# Shaping a nanobody against the UPF0250 protein YPO2600

A methionine on a strand near the C-terminus stands out on the target, UPF0250 protein YPO2600/y1174/YP_1113: the starting nanobody meets it with side chains from all three CDR loops and the framework. The structures and outcomes described here are computed predictions, judged at the interface, and none has been measured.

Target sequence: MKTKLNELLEFPCSFTYKVMGIAEPQLVDQVVEVVQRHAPGEYTPQVKPSSKGNYHSVSITITATHIDQVETLYEELGNLELVKMVL

Starting nanobody: QVQLQESGGGLVQAGGSLRLSCAASERMTSNMAIGWYRQAPGKEREFVATIILLGLTRYADSVKGRFTISRDNAKNTVYLQMNSLKPEDTAVYYCAALIDRDDELYYYWGQGTQVTVSS

In silico complex, binder last:
């Protein structure tokens, strides 16, 4: 039915999260804080206005080492109150 | 422009089950996230569940273990299977999509479908 993510990826690999959230000053810092908890490193997130108004997109790329890391980040990024959806 | 059409809402007794469908007007691709949100009268719209094409899913704590999100690529449709329904699940359920197109994010809502859980 669906292809499981762990069957498509060989680790370590680059994985990019695209986060749509409310355009508040703290959005990027909150995204980076979550990423740092699970993938410590040096990050330069890309931030853009979304095409539809009051949201910003934040793109952040990690070097993922295990499927659990990828899944946990998807969960925790989506749980941020400023975050509407993660891709 | 993506259009999302929800269906499958209705009236169900507590403990029952319902399956919602969200049909997308475009082919679903790996650059999409599709999810469900709900809004009860007098309350803010709240997150329920999301899925991306590669199979990652996320659920609100209040629905974990009871709701399952899935997709059928052949029908271009995302489903929300809702089991063990409670009166607190009563709300209008909205389908939403986030699409990455040429490094721009686009966000779309459906019109909603009513779910009513009687005690």
């Amino acid at each position: 039915m669906k292809t499981k993510l762990n069957e498509l990826l060989e680790f370590p690999c680059s994985f990019t999260y695209k986060v749509m959230g409310i355009a508040e000053p703290q959005l990027v810092d909150q995204v980076v804080e979550v990423v740092q908890r699970h993938a410590p490193g040096e990050y330069t997130p890309q931030v853009k206005p979304s095409s539809k108004g009051n949201y910003h997109s934040v793109s952040i790329t990690i070097t993922a080492t295990h499927i659990d890391q990828v899944e946990t980040l998807y969960e925790e990024l989506g749980n941020l109150e400023l975050v509407k959806m993660v891709l | 422009q993506v259009q999302l059409q929800e269906s499958g809402g209705g009236l169900v007794q507590a403990g029952g089950s319902l399956r919602l469908s969200c049909a997308a007007s475009e082919r679903m691709t790996s650059n999409m996230a599709i999810g469900w949100y709900r809004q009860a009268p007098g309350k803010e719209r709240e997150f329920v569940a999301t899925i991306i094409l590669l199979g990652l899913t996320r659920y609100a704590d209040s629905v974990k273990g009871r709701f399952t999100i899935s997709r059928d690529n052949a029908k271009n449709t995302v489903y929300l299977q809702m089991n063990s329904l409670k009166p607190e699940d009563t709300a209008v359920y909205y389908c939403a999509a986030l699409i990455d197109r040429d490094d721009e994010l686009y966000y779309y809502w459906g019109q909603g479908t009513q779910v009513t859980v009687s005690s």

Residues are numbered sequentially along each chain, not by an antibody scheme. Every swap is made in the binder, and each variant is built on and compared with the running best, initially the starting design.

## 1. Arg58Lys and Ile99Asp

Q: What follows from pairing Arg58Lys in CDR2 with Ile99Asp in CDR3?

A: The variant ranks worse. Binder Arg58 lies against target Tyr74, Glu75 and Gly78, hydrogen bonding to Asn79 and the Gly78 backbone, while binder Ile99 only grazes target Leu87. The variant cannot be placed reliably, and neither swap can be blamed alone.

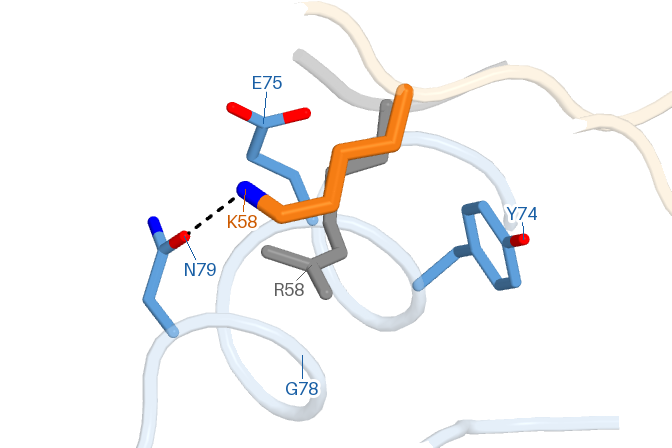
Arg58Lys is shown with the old side chain gray, the new one orange, and target Tyr74, Glu75, Gly78 and Asn79 blue. Each close-up shows one of several predicted models, with close polar atoms joined by dashes; the text goes by what most predictions agree on, which may be fewer bonds.

## 2. Thr57Ile

Q: How does Thr57Ile, which removes a CDR2 hydroxyl, fare?

A: It is predicted to be tolerated, and the running best stands. Threonine skims target Tyr74 and Glu75, and isoleucine skims Met1, suggesting a peripheral position. Binder Leu98 also gains contact with target Leu87, without evident benefit.

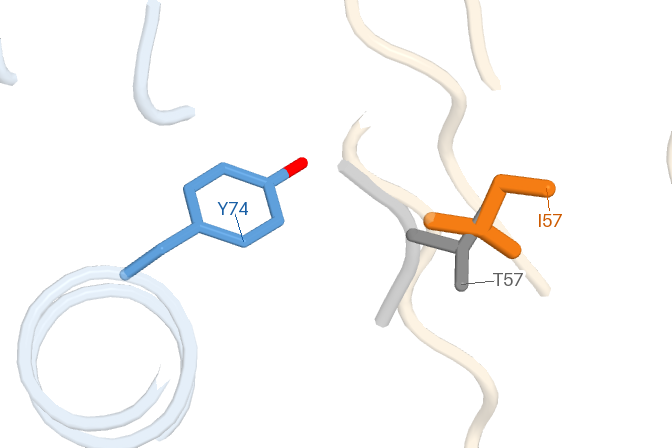
Thr57Ile appears beside target Tyr74.

## 3. Arg58Met

Q: What does Arg58Met do on its own?

A: Predicted binding is weaker, and no dependable pose emerges. Methionine is long and flexible but lacks arginine's charged, hydrogen-donating tip, so the bonds to target Gly78 and Asn79 probably matter.

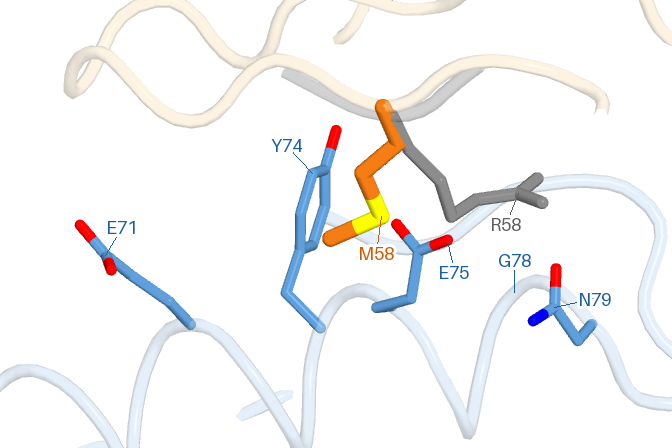
Arg58Met is laid onto the earlier pose, near target Tyr74, Glu75, Gly78 and Asn79.

## 4. Tyr106Phe

Q: What is the effect of Tyr106Phe in CDR3?

A: The ranking is about the same. Either ring rests on target Ser51, so the hydroxyl seems dispensable. Elsewhere, binder Tyr37 and Ile52 lose their packing on target Met85 and Leu87, respectively.

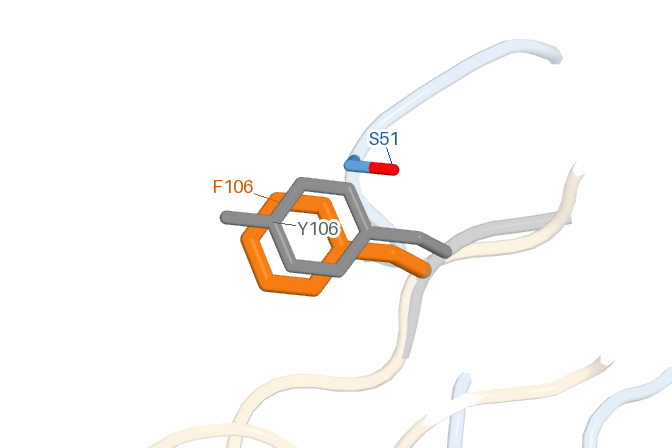
Tyr106Phe is drawn with target Ser51.

## 5. Asp103Asn

Q: What happens when Asp103Asn removes a CDR3 charge?

A: Predicted binding is essentially unchanged. The salt bridge to target Lys18 goes, while the binder backbone still bonds to target Lys48. Binder Asp100 also pairs with that Lys18, which may cushion the loss.

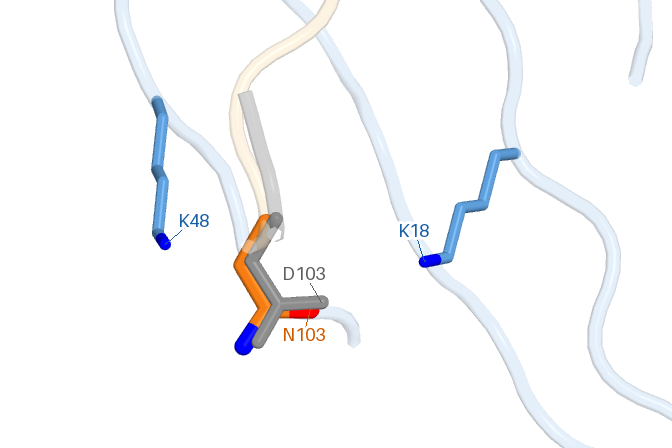
Asp103Asn is shown with target Lys18 and Lys48.

## 6. Asn31Tyr and Ile51Trp

Q: How do Asn31Tyr in CDR1 and Ile51Trp in CDR2 fare together?

A: They rank far worse, with no trustworthy pose. Binder Asn31 only brushes target Leu87, as binder Ile51 does target Lys2 and Tyr74. Such faint contacts do not explain the drop, though large rings might disturb the binder's loops.

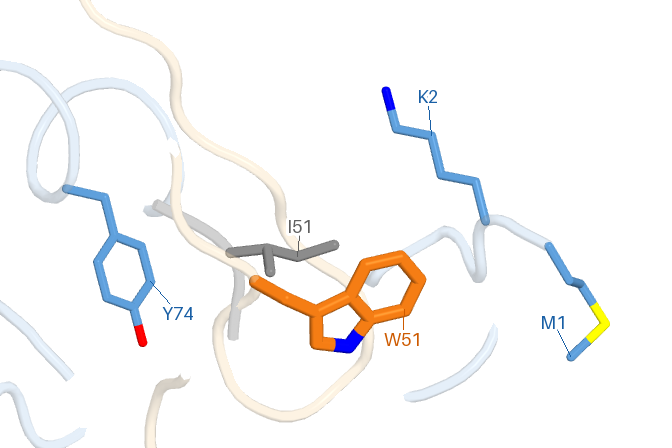
Ile51Trp appears with target Met1, Lys2 and Tyr74.

## 7. Tyr108Trp

Q: What comes of enlarging a CDR3 ring with Tyr108Trp?

A: The modelled interface deteriorates. Both rings make only glancing contact with target Lys52, leaving the cause unclear.

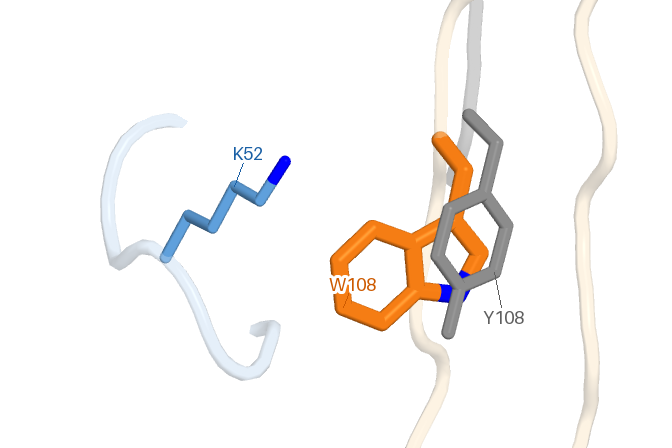
Tyr108Trp is drawn beside target Lys52.

## 8. Leu54Tyr

Q: How does CDR2 respond to Leu54Tyr?

A: The variant ranks about level with the running best. Tyrosine keeps leucine's contact with target Leu5 and adds Leu8, plausibly because its ring also suits a greasy surface. Meanwhile, binder Ile52 loses target Leu87.

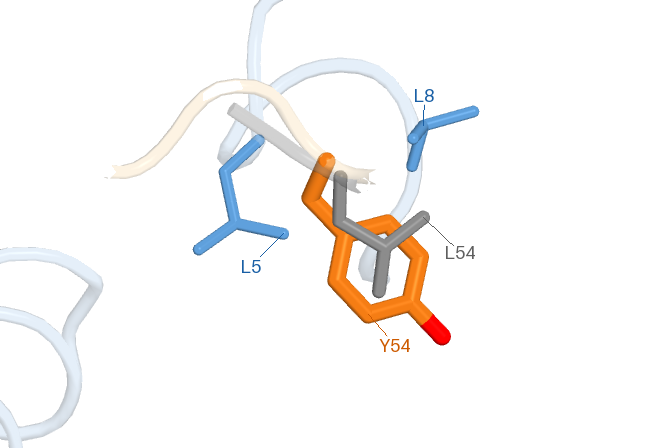
Leu54Tyr is shown with target Leu5 and Leu8.

## 9. Leu54Asp

Q: What about Leu54Asp at the same position?

A: This variant is predicted to bind more weakly. Aspartate touches target Leu8 instead of Leu5, while binder Leu53 picks up target Leu5 and Phe15. A carboxylate probably pays a price for shedding water among these nonpolar groups.

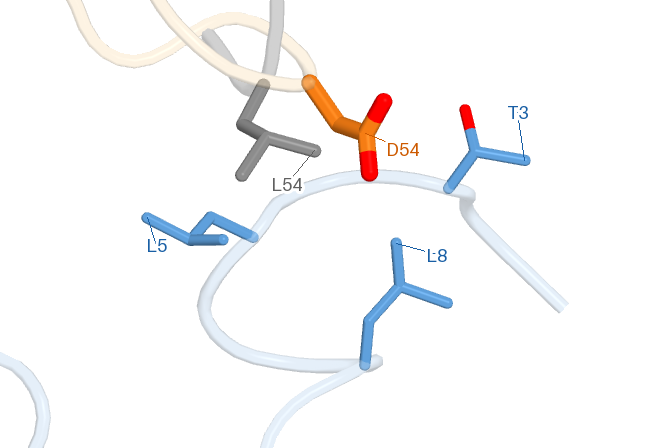
Leu54Asp appears with target Thr3, Leu5 and Leu8.

## 10. Asn31Val

Q: What does Asn31Val do in CDR1?

A: It is predicted to be severely damaging, and the binder finds no reliable placement. Asparagine's marginal contact with target Leu87 cannot account for this. Both variants altering binder Asn31 fall sharply, so it may support the loop's shape.

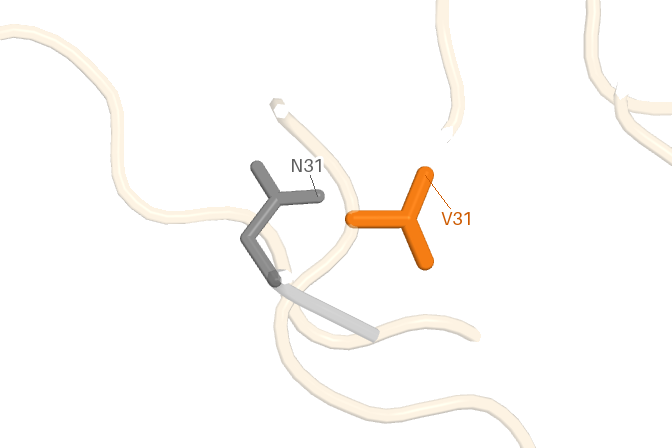
Asn31Val is shown with no target residue near enough to draw.

## 11. Ile52Val and Leu56Ile

Q: What results from combining Ile52Val and Leu56Ile in CDR2?

A: The modelled interface improves, and this becomes the running best. Binder Val52 keeps target Tyr74 but loses Leu87, while binder Ile56 retains target Leu5, Glu71 and Tyr74. Binder Arg58 gains a salt bridge to target Glu75. That may outweigh losing binder Thr50's hydrogen bond to target Tyr74 and binder Tyr37's packing on target Met85, but neither swap earns sole credit.

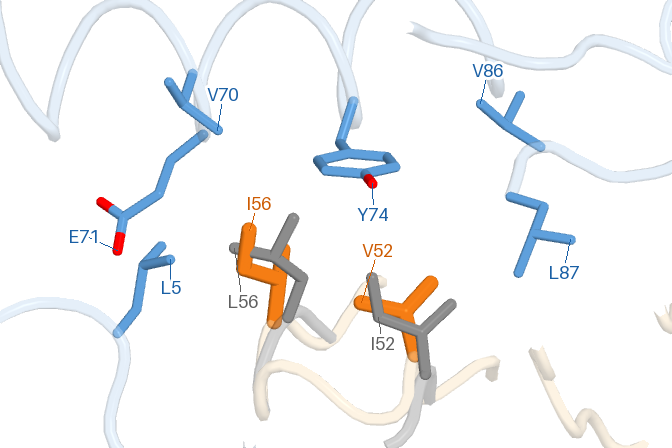
Ile52Val and Leu56Ile are drawn with target Leu5, Glu71, Tyr74 and Leu87.

## 12. Leu54Val, Ala96Ile and Ile99Gly

Q: How does Leu54Val fare alongside Ala96Ile and Ile99Gly in CDR3?

A: The trio is predicted to be tolerated but is not kept. Position 54 moves from target Leu5 and Phe15 to Lys4, Leu5 and Leu8. Binder Ile96 packs against target Met85, which alanine scarcely reaches, and position 99 stays marginal. Losses elsewhere, including binder Arg58's salt bridge, may offset the new packing.

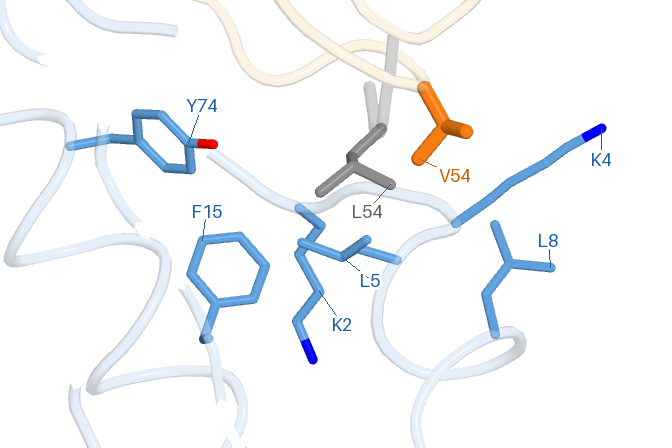
Leu54Val appears with target Lys4, Leu5, Leu8 and Phe15.

## 13. Glu104Asp

Q: What happens when Glu104Asp shortens a CDR3 side chain by one carbon?

A: Predicted binding is far stronger, making this the running best. Glutamate has no lasting contact, whereas aspartate nestles against target Ser51 and hydrogen bonds to its side chain and backbone. With charge unchanged, the shorter reach probably fits this target loop better. The pose also shifts: among other changes, binder Asp100 gains target Met20, and binder Ile56 loses target Glu71.

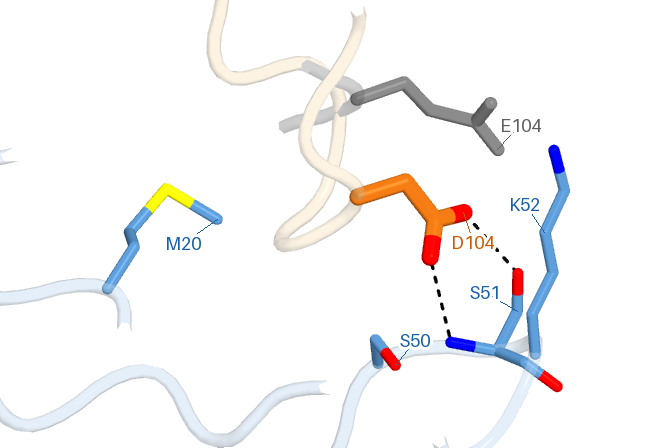
Glu104Asp is shown near target Ser50, Ser51 and Lys52, with the old binder laid onto the new pose.

## 14. Thr50Phe and Asp103His

Q: What do Thr50Phe in CDR2 and Asp103His in CDR3 do together?

A: The modelled interface deteriorates sharply. Histidine still packs against target Lys48 and Ser57 and adds Ser50, but forfeits aspartate's salt bridge to Lys18 and hydrogen bond to Ser57. Neither residue at binder position 50 steadily touches the target. Lost polar bonds, crowding by phenylalanine, or both could be responsible.

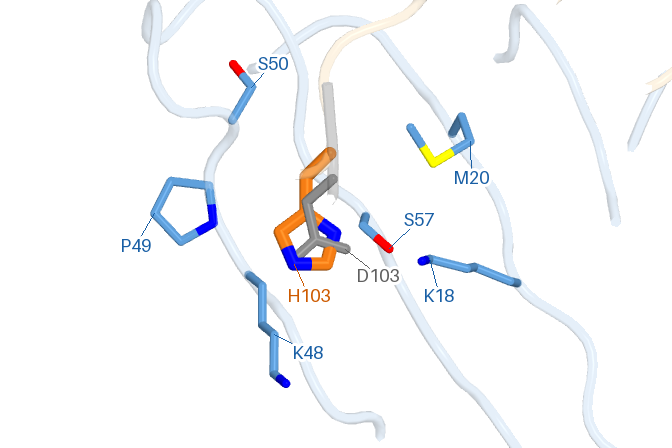
Asp103His is drawn with target Lys18, Lys48, Ser50 and Ser57.

## 15. Val52Ile and Asp100Thr

Q: How does Val52Ile fare with Asp100Thr in CDR3?

A: The ranking hardly moves, and the running best stays. Binder Ile52 regains target Leu87. Threonine gives up aspartate's salt bridge and packing with target Lys18, keeps Met20 and adds Met85, apparently an even trade of charge pairing for nonpolar contact.

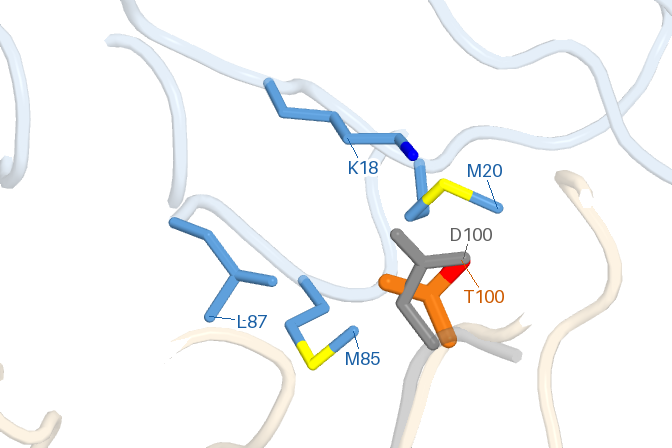
Asp100Thr appears with target Lys18, Met20, Met85 and Leu87.

## 16. Val52Ile, Ile56Leu and Asp100Thr

Q: What if Ile56Leu accompanies Val52Ile and Asp100Thr?

A: This variant is predicted to bind more tightly, and all three swaps enter the running best. Binder Ile52 and Thr100 repeat their contacts from the previous variant. Where binder Ile56 touches target Leu5 and Tyr74, leucine also reaches Val70 and Glu71. Only Ile56Leu separates these two variants, so leucine's shape seems to suit the target helix better in this setting.

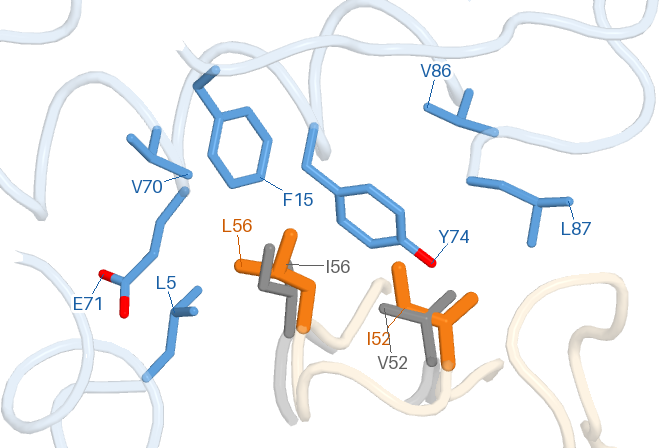
Ile56Leu and Val52Ile are shown with target Leu5, Val70, Glu71, Tyr74 and Leu87.

## 17. Ile52Thr, Arg58Lys and Asp103Asn

Q: What is the joint effect of Ile52Thr, Arg58Lys and Asp103Asn?

A: Predicted binding is far weaker. Threonine loses target Leu87. Lysine still bonds to target Asn79 but loses Tyr74, Glu75 and the bond to Gly78's backbone. Asparagine drops the salt bridge to target Lys18 and the bond to Ser57. These losses probably accumulate, though their shares are unknown, and Asp103Asn alone is tolerated in the starting design.

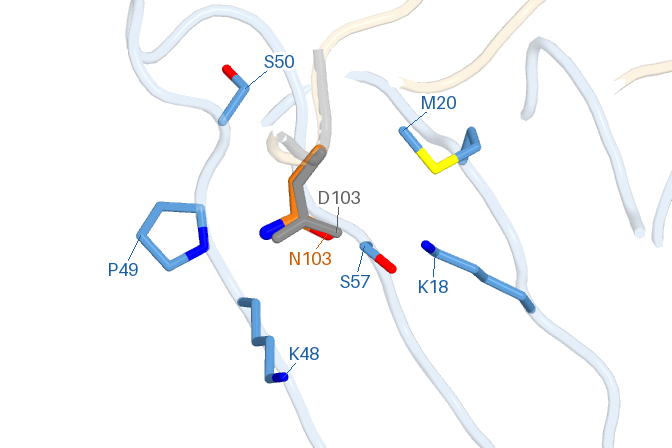
Asp103Asn is drawn with target Lys18, Lys48, Ser50 and Ser57.

## 18. Leu98Phe

Q: How does CDR3 respond to Leu98Phe?

A: The variant ranks far worse. Both side chains meet target Met85, but binder Thr100 and Leu105 now lose that methionine, and binder Arg58 loses its bond to target Gly78. The rigid ring may displace its neighbours.

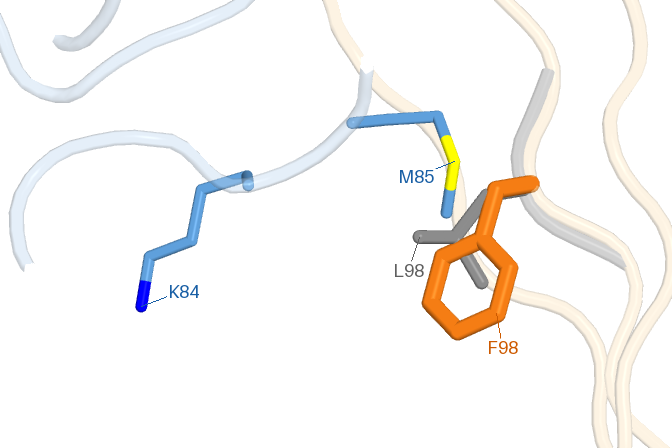
Leu98Phe appears beside target Lys84 and Met85.

## 19. Met32Ser, Ala33Phe and Ile99Tyr

Q: What follows from Met32Ser and Ala33Phe in CDR1, plus Ile99Tyr?

A: The combination is predicted to be highly damaging. Binder positions 32 and 99 remain peripheral, and phenylalanine, like alanine, touches target Met85. Binder Thr100 loses target Met20 and Met85, suggesting crowding, although no single swap is isolated.

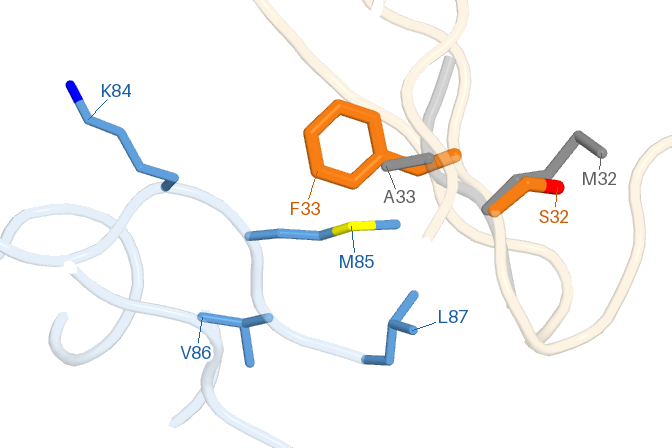
Ala33Phe and Met32Ser are shown with target Lys84, Met85, Val86 and Leu87.

## The resulting design

Variant 16 is the overall best and ranks far better than the start. Because binder positions 52 and 56 return to their original residues, its only net swaps are Asp100Thr and Glu104Asp.

Final nanobody: QVQLQESGGGLVQAGGSLRLSCAASERMTSNMAIGWYRQAPGKEREFVATIILLGLTRYADSVKGRFTISRDNAKNTVYLQMNSLKPEDTAVYYCAALITRDDDLYYYWGQGTQVTVSS

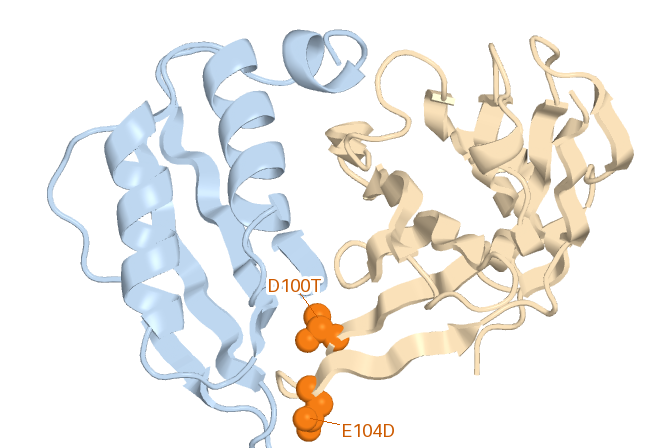
The final complex shows the target in pale blue, the binder in pale orange, and side chains differing from the start as orange spheres.

## What this target wants

Around target Met85, the predictions favor modestly sized side chains: binder Ala33, Leu98, Thr100 and Leu105. Around target Tyr74, they favor aliphatic residues at binder positions 52 and 56, whose best shapes depend on context, and arginine at 58 to hydrogen bond to the helix. Binder position 54 suits a largely nonpolar side chain facing target Leu5.

On the polar side, the clearest predicted gain comes from binder Asp104, whose short acidic side chain engages the target's Ser50 to Lys52 loop. Binder Asp103 adds bonds to target Lys18 and Ser57, though its individual importance is less certain.

The predictions argue against replacing binder Arg58 or Asn31, and against aspartate at 54, phenylalanine at 98 or tryptophan at 108. Aromatic residues at binder positions 33, 50 and 51 also warrant caution, although they appear only alongside other swaps.